Changing a minibinder against ribosomal protein bS6

The target is the small ribosomal subunit protein bS6 from Alphaproteobacteria.

Target sequence: MPLYESVIICRQDITKNQLDNIISEFKNLIENENGKILTEEYWGLKNLAYEISKNKKAHYSFIVLETLPEKIDEYERKLRLHEDIIRFMTVRIKSFDGKQSIMIDSNNNEVN

Starting binder sequence: GPAYARFIRELIKNKNAEAAAALFRRRFREALEEAKASGDPEEVEEVKRNFRKIYEEIAIPIVDIDMTFEELIALD

Backbone model:
């Protein structure tokens, strides 16, 4: 079953708890369709180069997921409709070793 | 680790669009050469497709790079 990397970019005015609920909604969407969530990373509240949908910053979340290609179309359709998601991107990958790309500390700061 | 996560985070940290474009070109050429060495033409096309998505969905709107994907990859 194919693997994907997904970046989800949310409007700045939501809390971390609201962000967690949004991410869980999409993780559940994948898992309820017999997919898997392999890892999750929060990259923090990042400055944008220019204003997007009245946001000068945005929350960056990242997941690695496993699902069928046809389920990605529905996944992206729902991402596109969500009012708190201002951008997203999904790319297919060949393999995943189960390791995160960052160490996330208790403050949700990127540490490497 | 994840195939693209570190690269994407490096792109979004760059406040200088010229530096971000140079990083993108270098990483793309490296990934393309690795895919070509595999001998699988589908791997080459997947690299092109993935880097285009990263460029168009992340690099242009977030780092404000003032050129198309085609223009960027045509530079020497």
């Amino acid at each position: 079953m194919p693997l994907y990397e997904s970046v989800i970019i949310c409007r700045q005015d939501i809390t971390k708890n609201q962000l967690d609920n949004i991410i869980s909604e999409f993780k559940n969407l994948i898992e309820n369709e017999n997919g898997k969530i392999l890892t999750e990373e929060y990259w923090g509240l990042k400055n944008l180069a220019y204003e997007i949908s009245k946001n000068k910053k945005a929350h960056y979340s990242f997941i690695v997921l496993e699902t069928l290609p046809e389920k990605i179309d529905e996944y992206e359709r729902k991402l596109r409709l969500h009012e708190d998601i201002i951008r997203f991107m999904t790319v297919r990958i060949k393999s995943f070793d189960g390791k995160q790309s960052i160490m996330i500390d208790s403050n949700n700061n990127e540490v490497n | 680790g994840p195939a693209y996560a570190r690269f994407i985070r490096e792109l979004i940290k760059n406040k200088n669009a010229e530096a971000a474009a140079a990083l993108f070109r270098r990483r793309f050429r490296e990934a393309l050469e690795e895919a070509k060495a595999s001998g699988d033409p589908e791997e080459v096309e997947e690299v092109k497709r993935n880097f285009r998505k990263i460029y168009e969905e992340i690099a242009i709107p977030i780092v404000d790079i003032d050129m198309t994907f085609e223009e960027l990859i045509a530079l020497d």

All structures and binding outcomes here are computed, not measured.

What happens when binder arginine 9 changes to serine and glutamate 43 to isoleucine? Prediction: affinity falls sharply. In the binder's first helix, Arg9 lay against target Trp43 and Ile102, hydrogen bonded to Ser101 and formed a salt bridge with Glu110. The short serine touches only target Ile102 and Met103. Ile43, in the third helix, gives up the glutamate's contact with target Lys94. Either loss could matter, and the starting design remains the current lead.

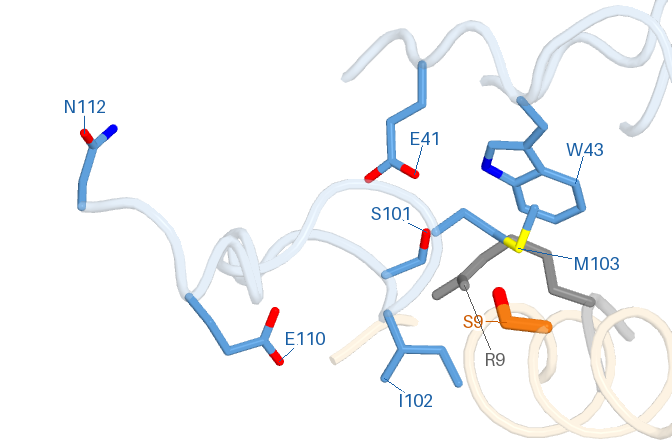
Arginine 9 to serine near target Trp43, Ser101 and Glu110, with the old side chain gray, the new one orange and target residues blue. Here and below, any dashes link polar atoms that lie close in one sampled model; the discussion ignores those that don't recur across predictions.

How does binder isoleucine 12 to arginine fare? Prediction: it strongly destabilizes the complex. This first-helix isoleucine rested on target Tyr60, whereas arginine meets Trp43. The binder shifts, and its Gly1 and Pro2 lose contacts with target Asp97, Phe62 and Phe96. A long, charged side chain seems a poor substitute for a compact hydrophobic one here.

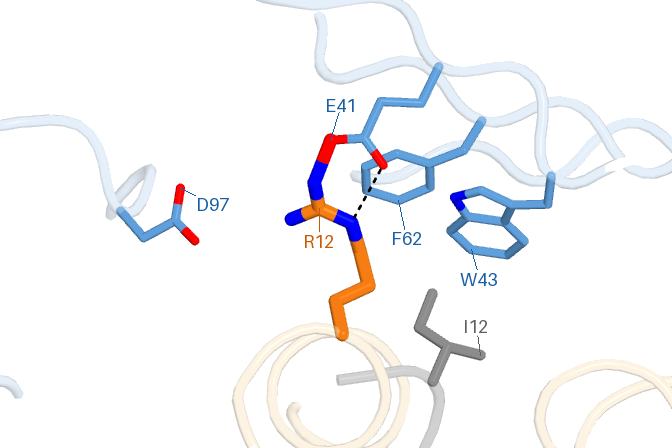
Isoleucine 12 to arginine near target Trp43 and Phe62, with the old binder laid onto the new pose.

What about glycine 1 to tyrosine with proline 61 to isoleucine, both in binder loops? Prediction: affinity decreases steeply. Ile61 trades a backbone hydrogen bond to target Tyr50 for one to Ala49 and touches Leu48, Tyr50, Ile52 and Arg87. Tyr1 meets target Lys94, but the glycine's bond to Asp97 is gone, and binder Pro2 leaves target Phe62, Phe96 and Gln100. The disturbed N-terminus may outweigh the added contacts.

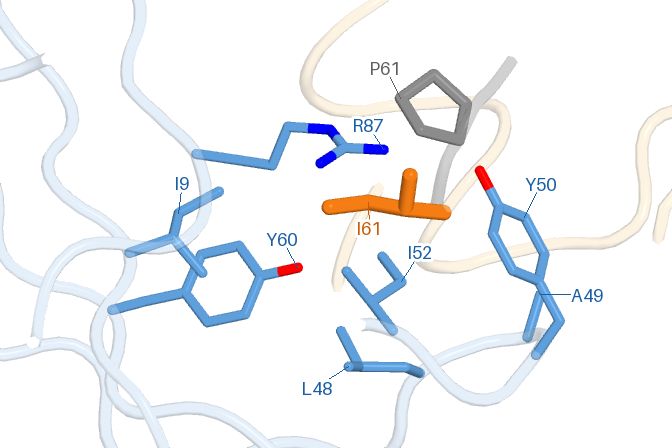
Proline 61 to isoleucine among target Leu48, Ala49, Tyr50, Ile52 and Arg87.

Suppose binder arginine 9 changes to tyrosine and glutamate 57 to glutamine? Prediction: the complex is much less stable. Tyr9 reaches target Lys46 and Met103 but reproduces none of the arginine's contacts. In the third helix, Gln57 only grazes target Met89, where the glutamate sat firmly. Both mutants lacking Arg9 suffer, which suggests its reach and polar bonds matter, although each carries a second change.

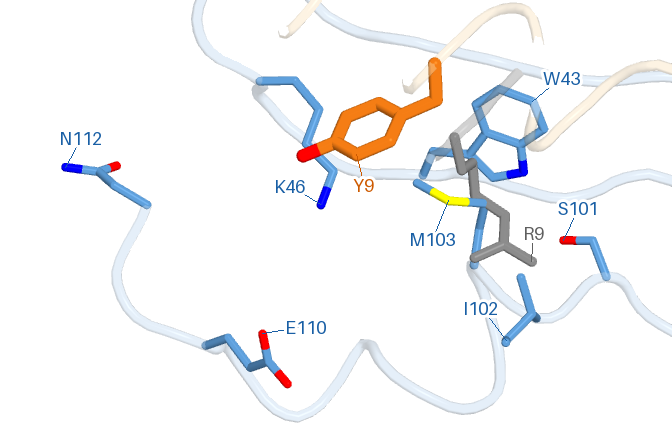
Arginine 9 to tyrosine near target Trp43, Lys46, Ser101 and Met103.

What follows from binder alanine 5 to phenylalanine plus asparagine 50 to aspartate? Prediction: affinity drops a long way. Ala5, in the first helix, nestled against target Trp43 and Phe62. The ring keeps Phe62 and reaches Glu5, Val7, Met89 and Val91, but the binder moves and loses N-terminal contacts, perhaps to accommodate the bulk. Asp50, in the third helix, still touches target Val91 but lacks the asparagine's hydrogen bond to the Arg92 backbone.

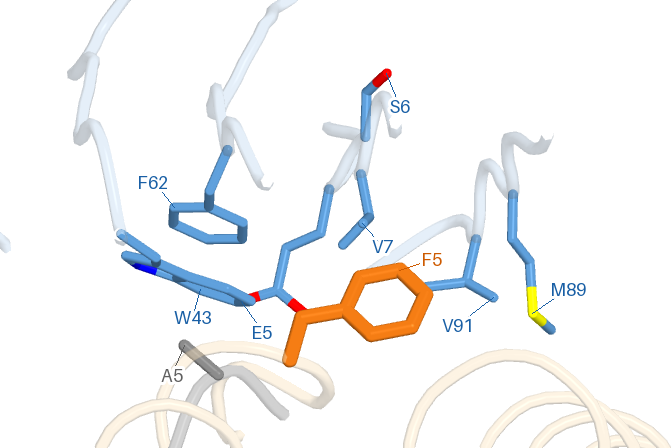
Alanine 5 to phenylalanine beside target Val7, Trp43, Phe62, Met89 and Val91.

How do two third-helix changes, glutamate 46 to valine and asparagine 50 to valine, turn out? Prediction: together they greatly destabilize the complex. Binder Val46 loses contact with target Lys94. Val50 stays against target Val91, but its hydrocarbon side chain cannot hydrogen bond to the Arg92 backbone. That bond is missing in both mutants at position 50, making it a plausible, though unisolated, cause.

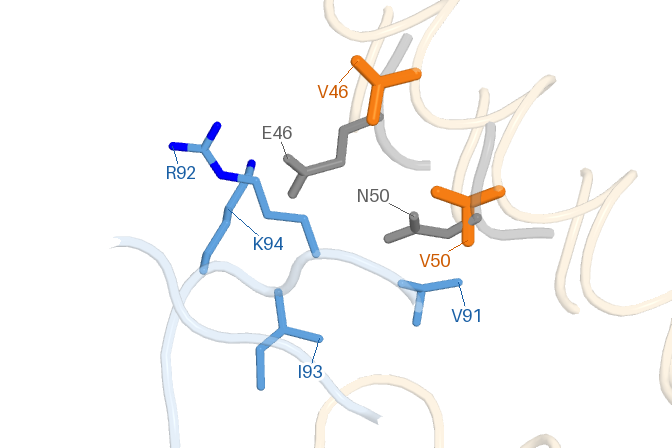
Asparagine 50 to valine and glutamate 46 to valine beside target Val91, Arg92 and Lys94.

And binder glutamate 46 to leucine alone? Prediction: affinity rises. The glutamate touched target Lys94, and leucine touches both Lys94 and Arg92. These positive residues have long hydrocarbon stems, which leucine can probably cover where the shorter valine cannot. This mutant becomes the current lead.

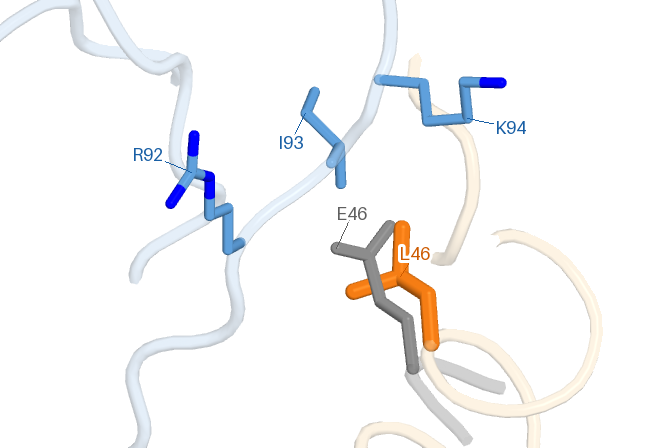
Glutamate 46 to leucine next to target Arg92 and Lys94.

What does binder alanine 5 to arginine do to the current lead? Prediction: affinity decreases markedly. Arginine gains a salt bridge with target Glu41 and keeps Phe62, but leaves Trp43. The binder shifts, separating its Gly1 from target Asp97 and its Pro2 from Phe96 and Gln100. As with phenylalanine, the likely trouble is too little room.

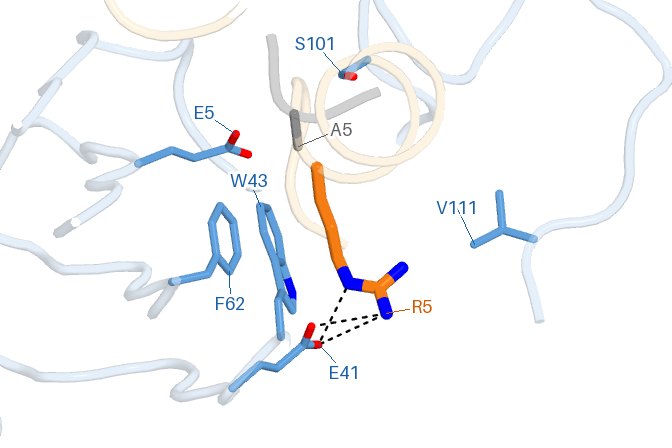
Alanine 5 to arginine near target Glu41, Trp43 and Phe62.

What comes of binder isoleucine 8 to tryptophan? Prediction: the complex is severely destabilized. Ile8 extends from the first helix to target Trp43 and Met89. The mutant cannot be placed reliably on the target, so its contacts are unknown. The large ring may simply not fit.

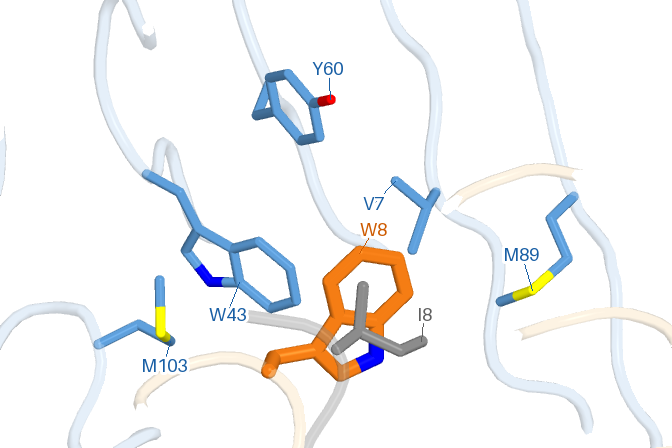
Isoleucine 8 to tryptophan, shown with target Trp43, Tyr60 and Met89.

How about binder arginine 6 to leucine, also in the first helix? Prediction: affinity falls substantially. Arg6 lay against target Ser101, which leucine scarcely reaches. Binder Arg9 also loses its bonds to target Glu41 and the Ser101 backbone, and binder Pro61 its bond to target Tyr50. The loop around Ser101 appears to favor long, polar partners.

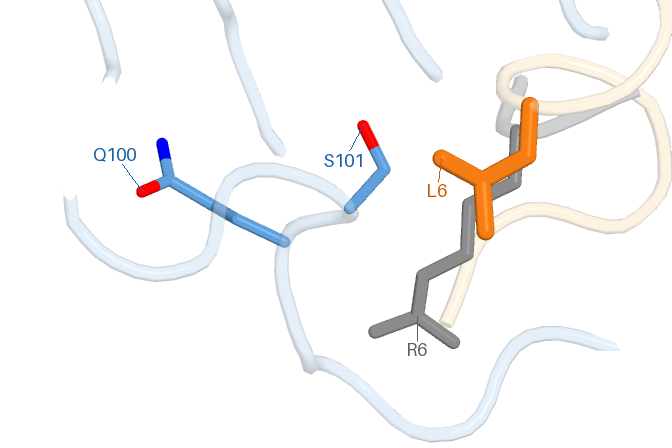
Arginine 6 to leucine beside target Gln100 and Ser101.

What if binder tyrosine 4 changes to phenylalanine and alanine 5 to leucine? Prediction: the pair heavily destabilizes the complex. Phe4, just before the first helix, keeps target Val91, Ile93 and the backbone bond to Glu5, but otherwise loses contact with Glu5. Leu5 leaves target Trp43 and Phe62 for a patch including Val7, Met89 and Val91. The binder shifts, as with the other large residues at position 5, and its Pro2 leaves target Phe62 and Val64.

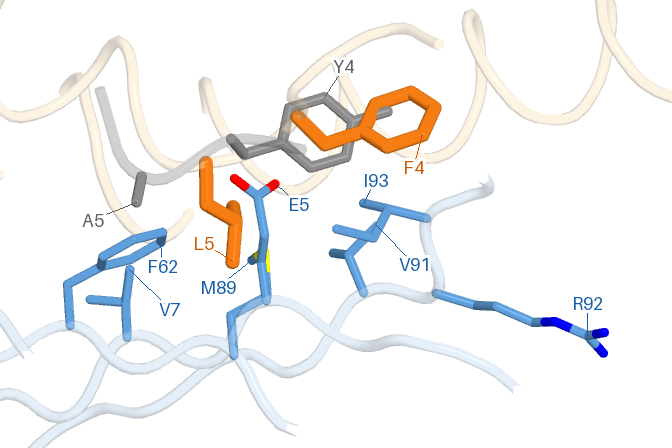
Alanine 5 to leucine and tyrosine 4 to phenylalanine near target Glu5, Val7 and Val91, with the old binder laid onto the new pose.

What does tyrosine 4 to phenylalanine do by itself? Prediction: affinity again decreases sharply. No dependable placement emerges, so the tyrosine's contacts with target Glu5, Val91 and Ile93 have no counterpart to compare. Only a hydroxyl is removed, which suggests it matters, but the known contacts do not explain why.

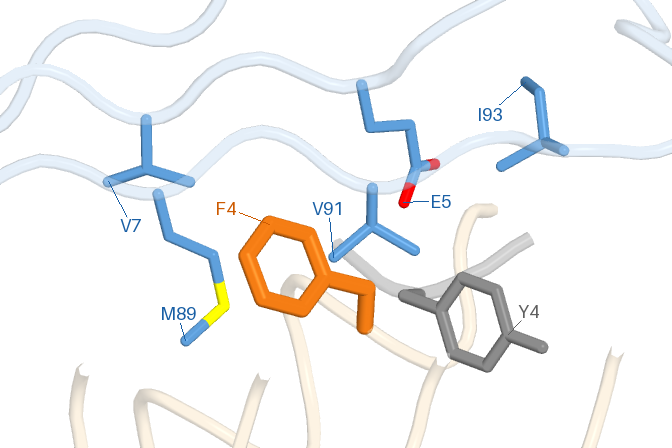
Tyrosine 4 to phenylalanine, shown with target Glu5, Val91 and Ile93.

Where does binder glutamate 57 to asparagine lead? Prediction: affinity is essentially unchanged. Asparagine keeps the contact with target Met89, so a negative charge seems unnecessary here. Salt bridges from binder Arg9 to target Glu41 and binder Lys53 to target Glu76 disappear without evident cost. The change is not kept.

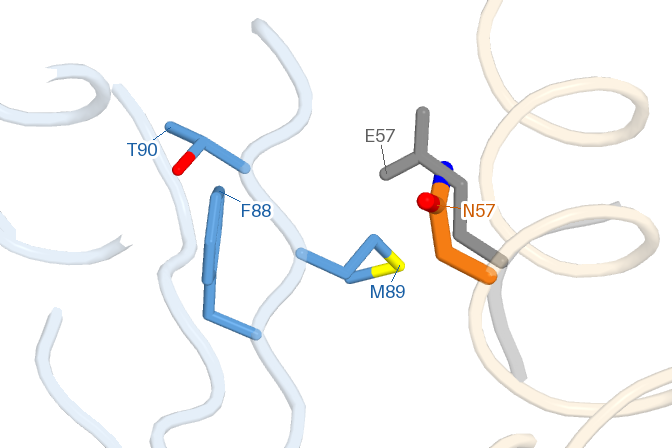
Glutamate 57 to asparagine next to target Met89.

What about proline 2 to methionine and alanine 3 to leucine in the binder's N-terminal loop? Prediction: affinity falls by a wide margin. Pro2 sat among target Phe62, Val64, Phe96, Gln100 and Ser101, and the Ala3 backbone bonded to Glu5. Both replacements make only glancing contacts, and binder Gly1 loses target Asp97. The compact, rigid proline may be what seats this loop.

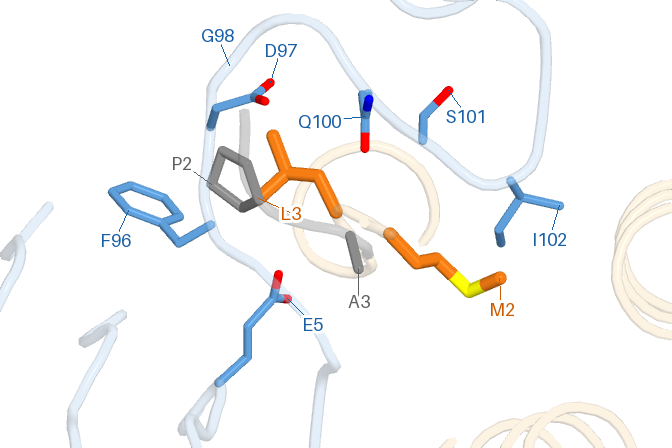
Proline 2 to methionine and alanine 3 to leucine near target Glu5, Phe96 and Gln100, with the old binder laid onto the new pose.

How do binder glutamate 33 to alanine and alanine 59 to proline fare together? Prediction: they stabilize the complex. Position 33, in the second helix, has no lasting target contact before or after. Ala59, in the loop after the third helix, had none either, but proline meets target Ile9, Leu48, Tyr50 and Ile52. Binder Ile58 gains target Val7, while Pro61 swaps its bond to target Tyr50 for contact with Ala49. Covering this hydrophobic patch probably explains the gain, though neither change is tested alone. Both join Leu46 in the current lead.

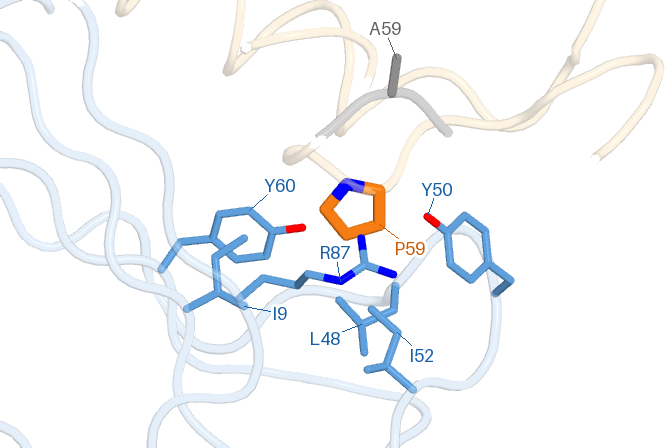
Alanine 59 to proline among target Ile9, Leu48, Tyr50 and Ile52, with the old binder laid onto the new pose.

What happens with binder lysine 53 to proline and isoleucine 58 to glutamine? Prediction: affinity decreases drastically. Lys53 hydrogen bonded to the target's Thr90 backbone and touched Val91, while Ile58 covered Val7 and Met89. The mutant's position on the target is uncertain. Proline could disrupt the third helix, and polar glutamine may be ill suited to that hydrophobic surface.

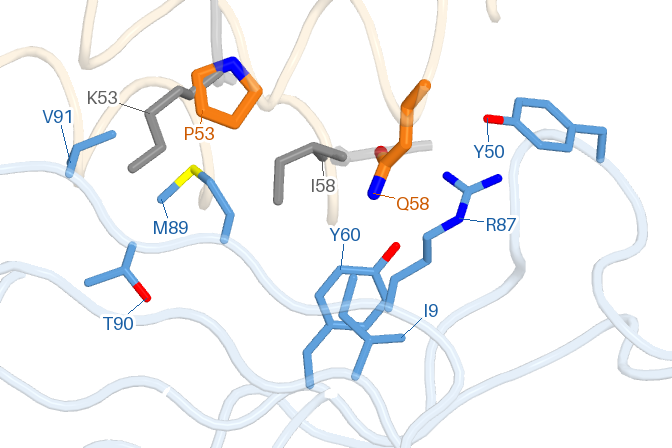
Isoleucine 58 to glutamine and lysine 53 to proline near target Met89, Thr90 and Val91, with the mutant laid onto the earlier design's pose.

And alanine 3 to glycine with isoleucine 60 to leucine, both in binder loops? Prediction: affinity holds about level. Gly3 loses the backbone bond to target Glu5, and Leu60, like the isoleucine, only brushes Ala49 and Tyr50. Binder Arg6 gains a bond to the target's Gln100 backbone, possibly offsetting small losses nearby. Neither change is kept.

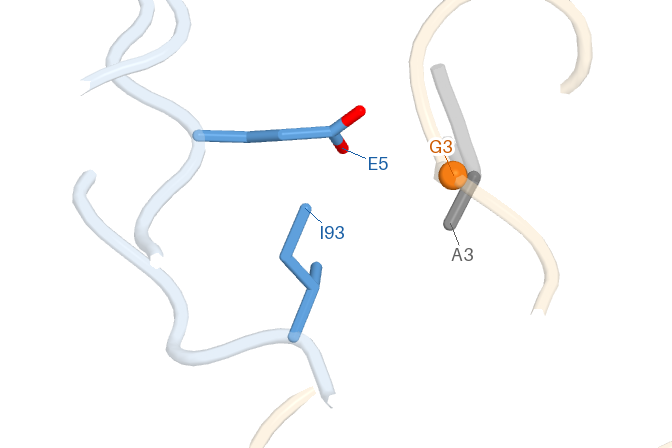
Alanine 3 to glycine beside target Glu5 and Ile93.

The best design overall carries glutamate 46 to leucine, glutamate 33 to alanine and alanine 59 to proline. Its predicted affinity is far above the starting binder's, and its interface is modelled with confidence.

Final binder sequence: GPAYARFIRELIKNKNAEAAAALFRRRFREALAEAKASGDPEEVELVKRNFRKIYEEIPIPIVDIDMTFEELIALD

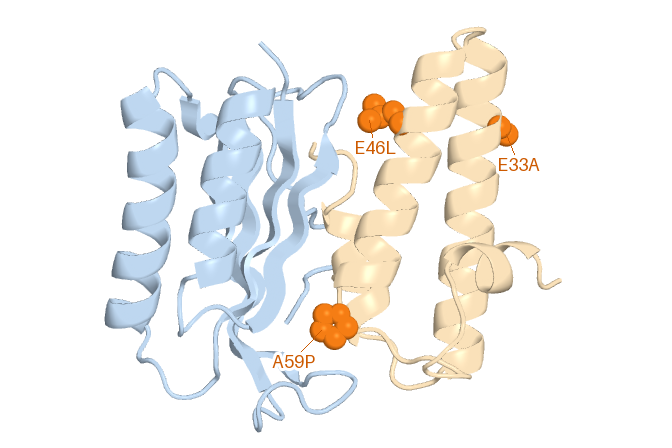
The final complex, with the target pale blue, the binder pale orange and side chains that differ from the start as orange spheres.

The predictions favor a binder with a snugly seated N-terminus: Gly1 by target Asp97, Pro2 among Phe62, Val64 and Phe96, and Tyr4, hydroxyl included, against Glu5, Val91 and Ile93. In the first helix, they favor a small residue at position 5, isoleucines at 8 and 12 facing target Trp43, Met89 and Tyr60, and arginines at 6 and 9 bonding to Ser101. Further along, they favor leucine at 46 against target Arg92, side chains at 50 and 53 that hydrogen bond to the target's backbone, and hydrophobic Ile58 and Pro59 covering target Val7, Met89 and the patch around Tyr50. Binder positions 3, 57 and 60 tolerate some modest changes. They disfavor extra bulk at positions 5 and 8, arginine at 12, and new contacts that come at the cost of unseating the N-terminus.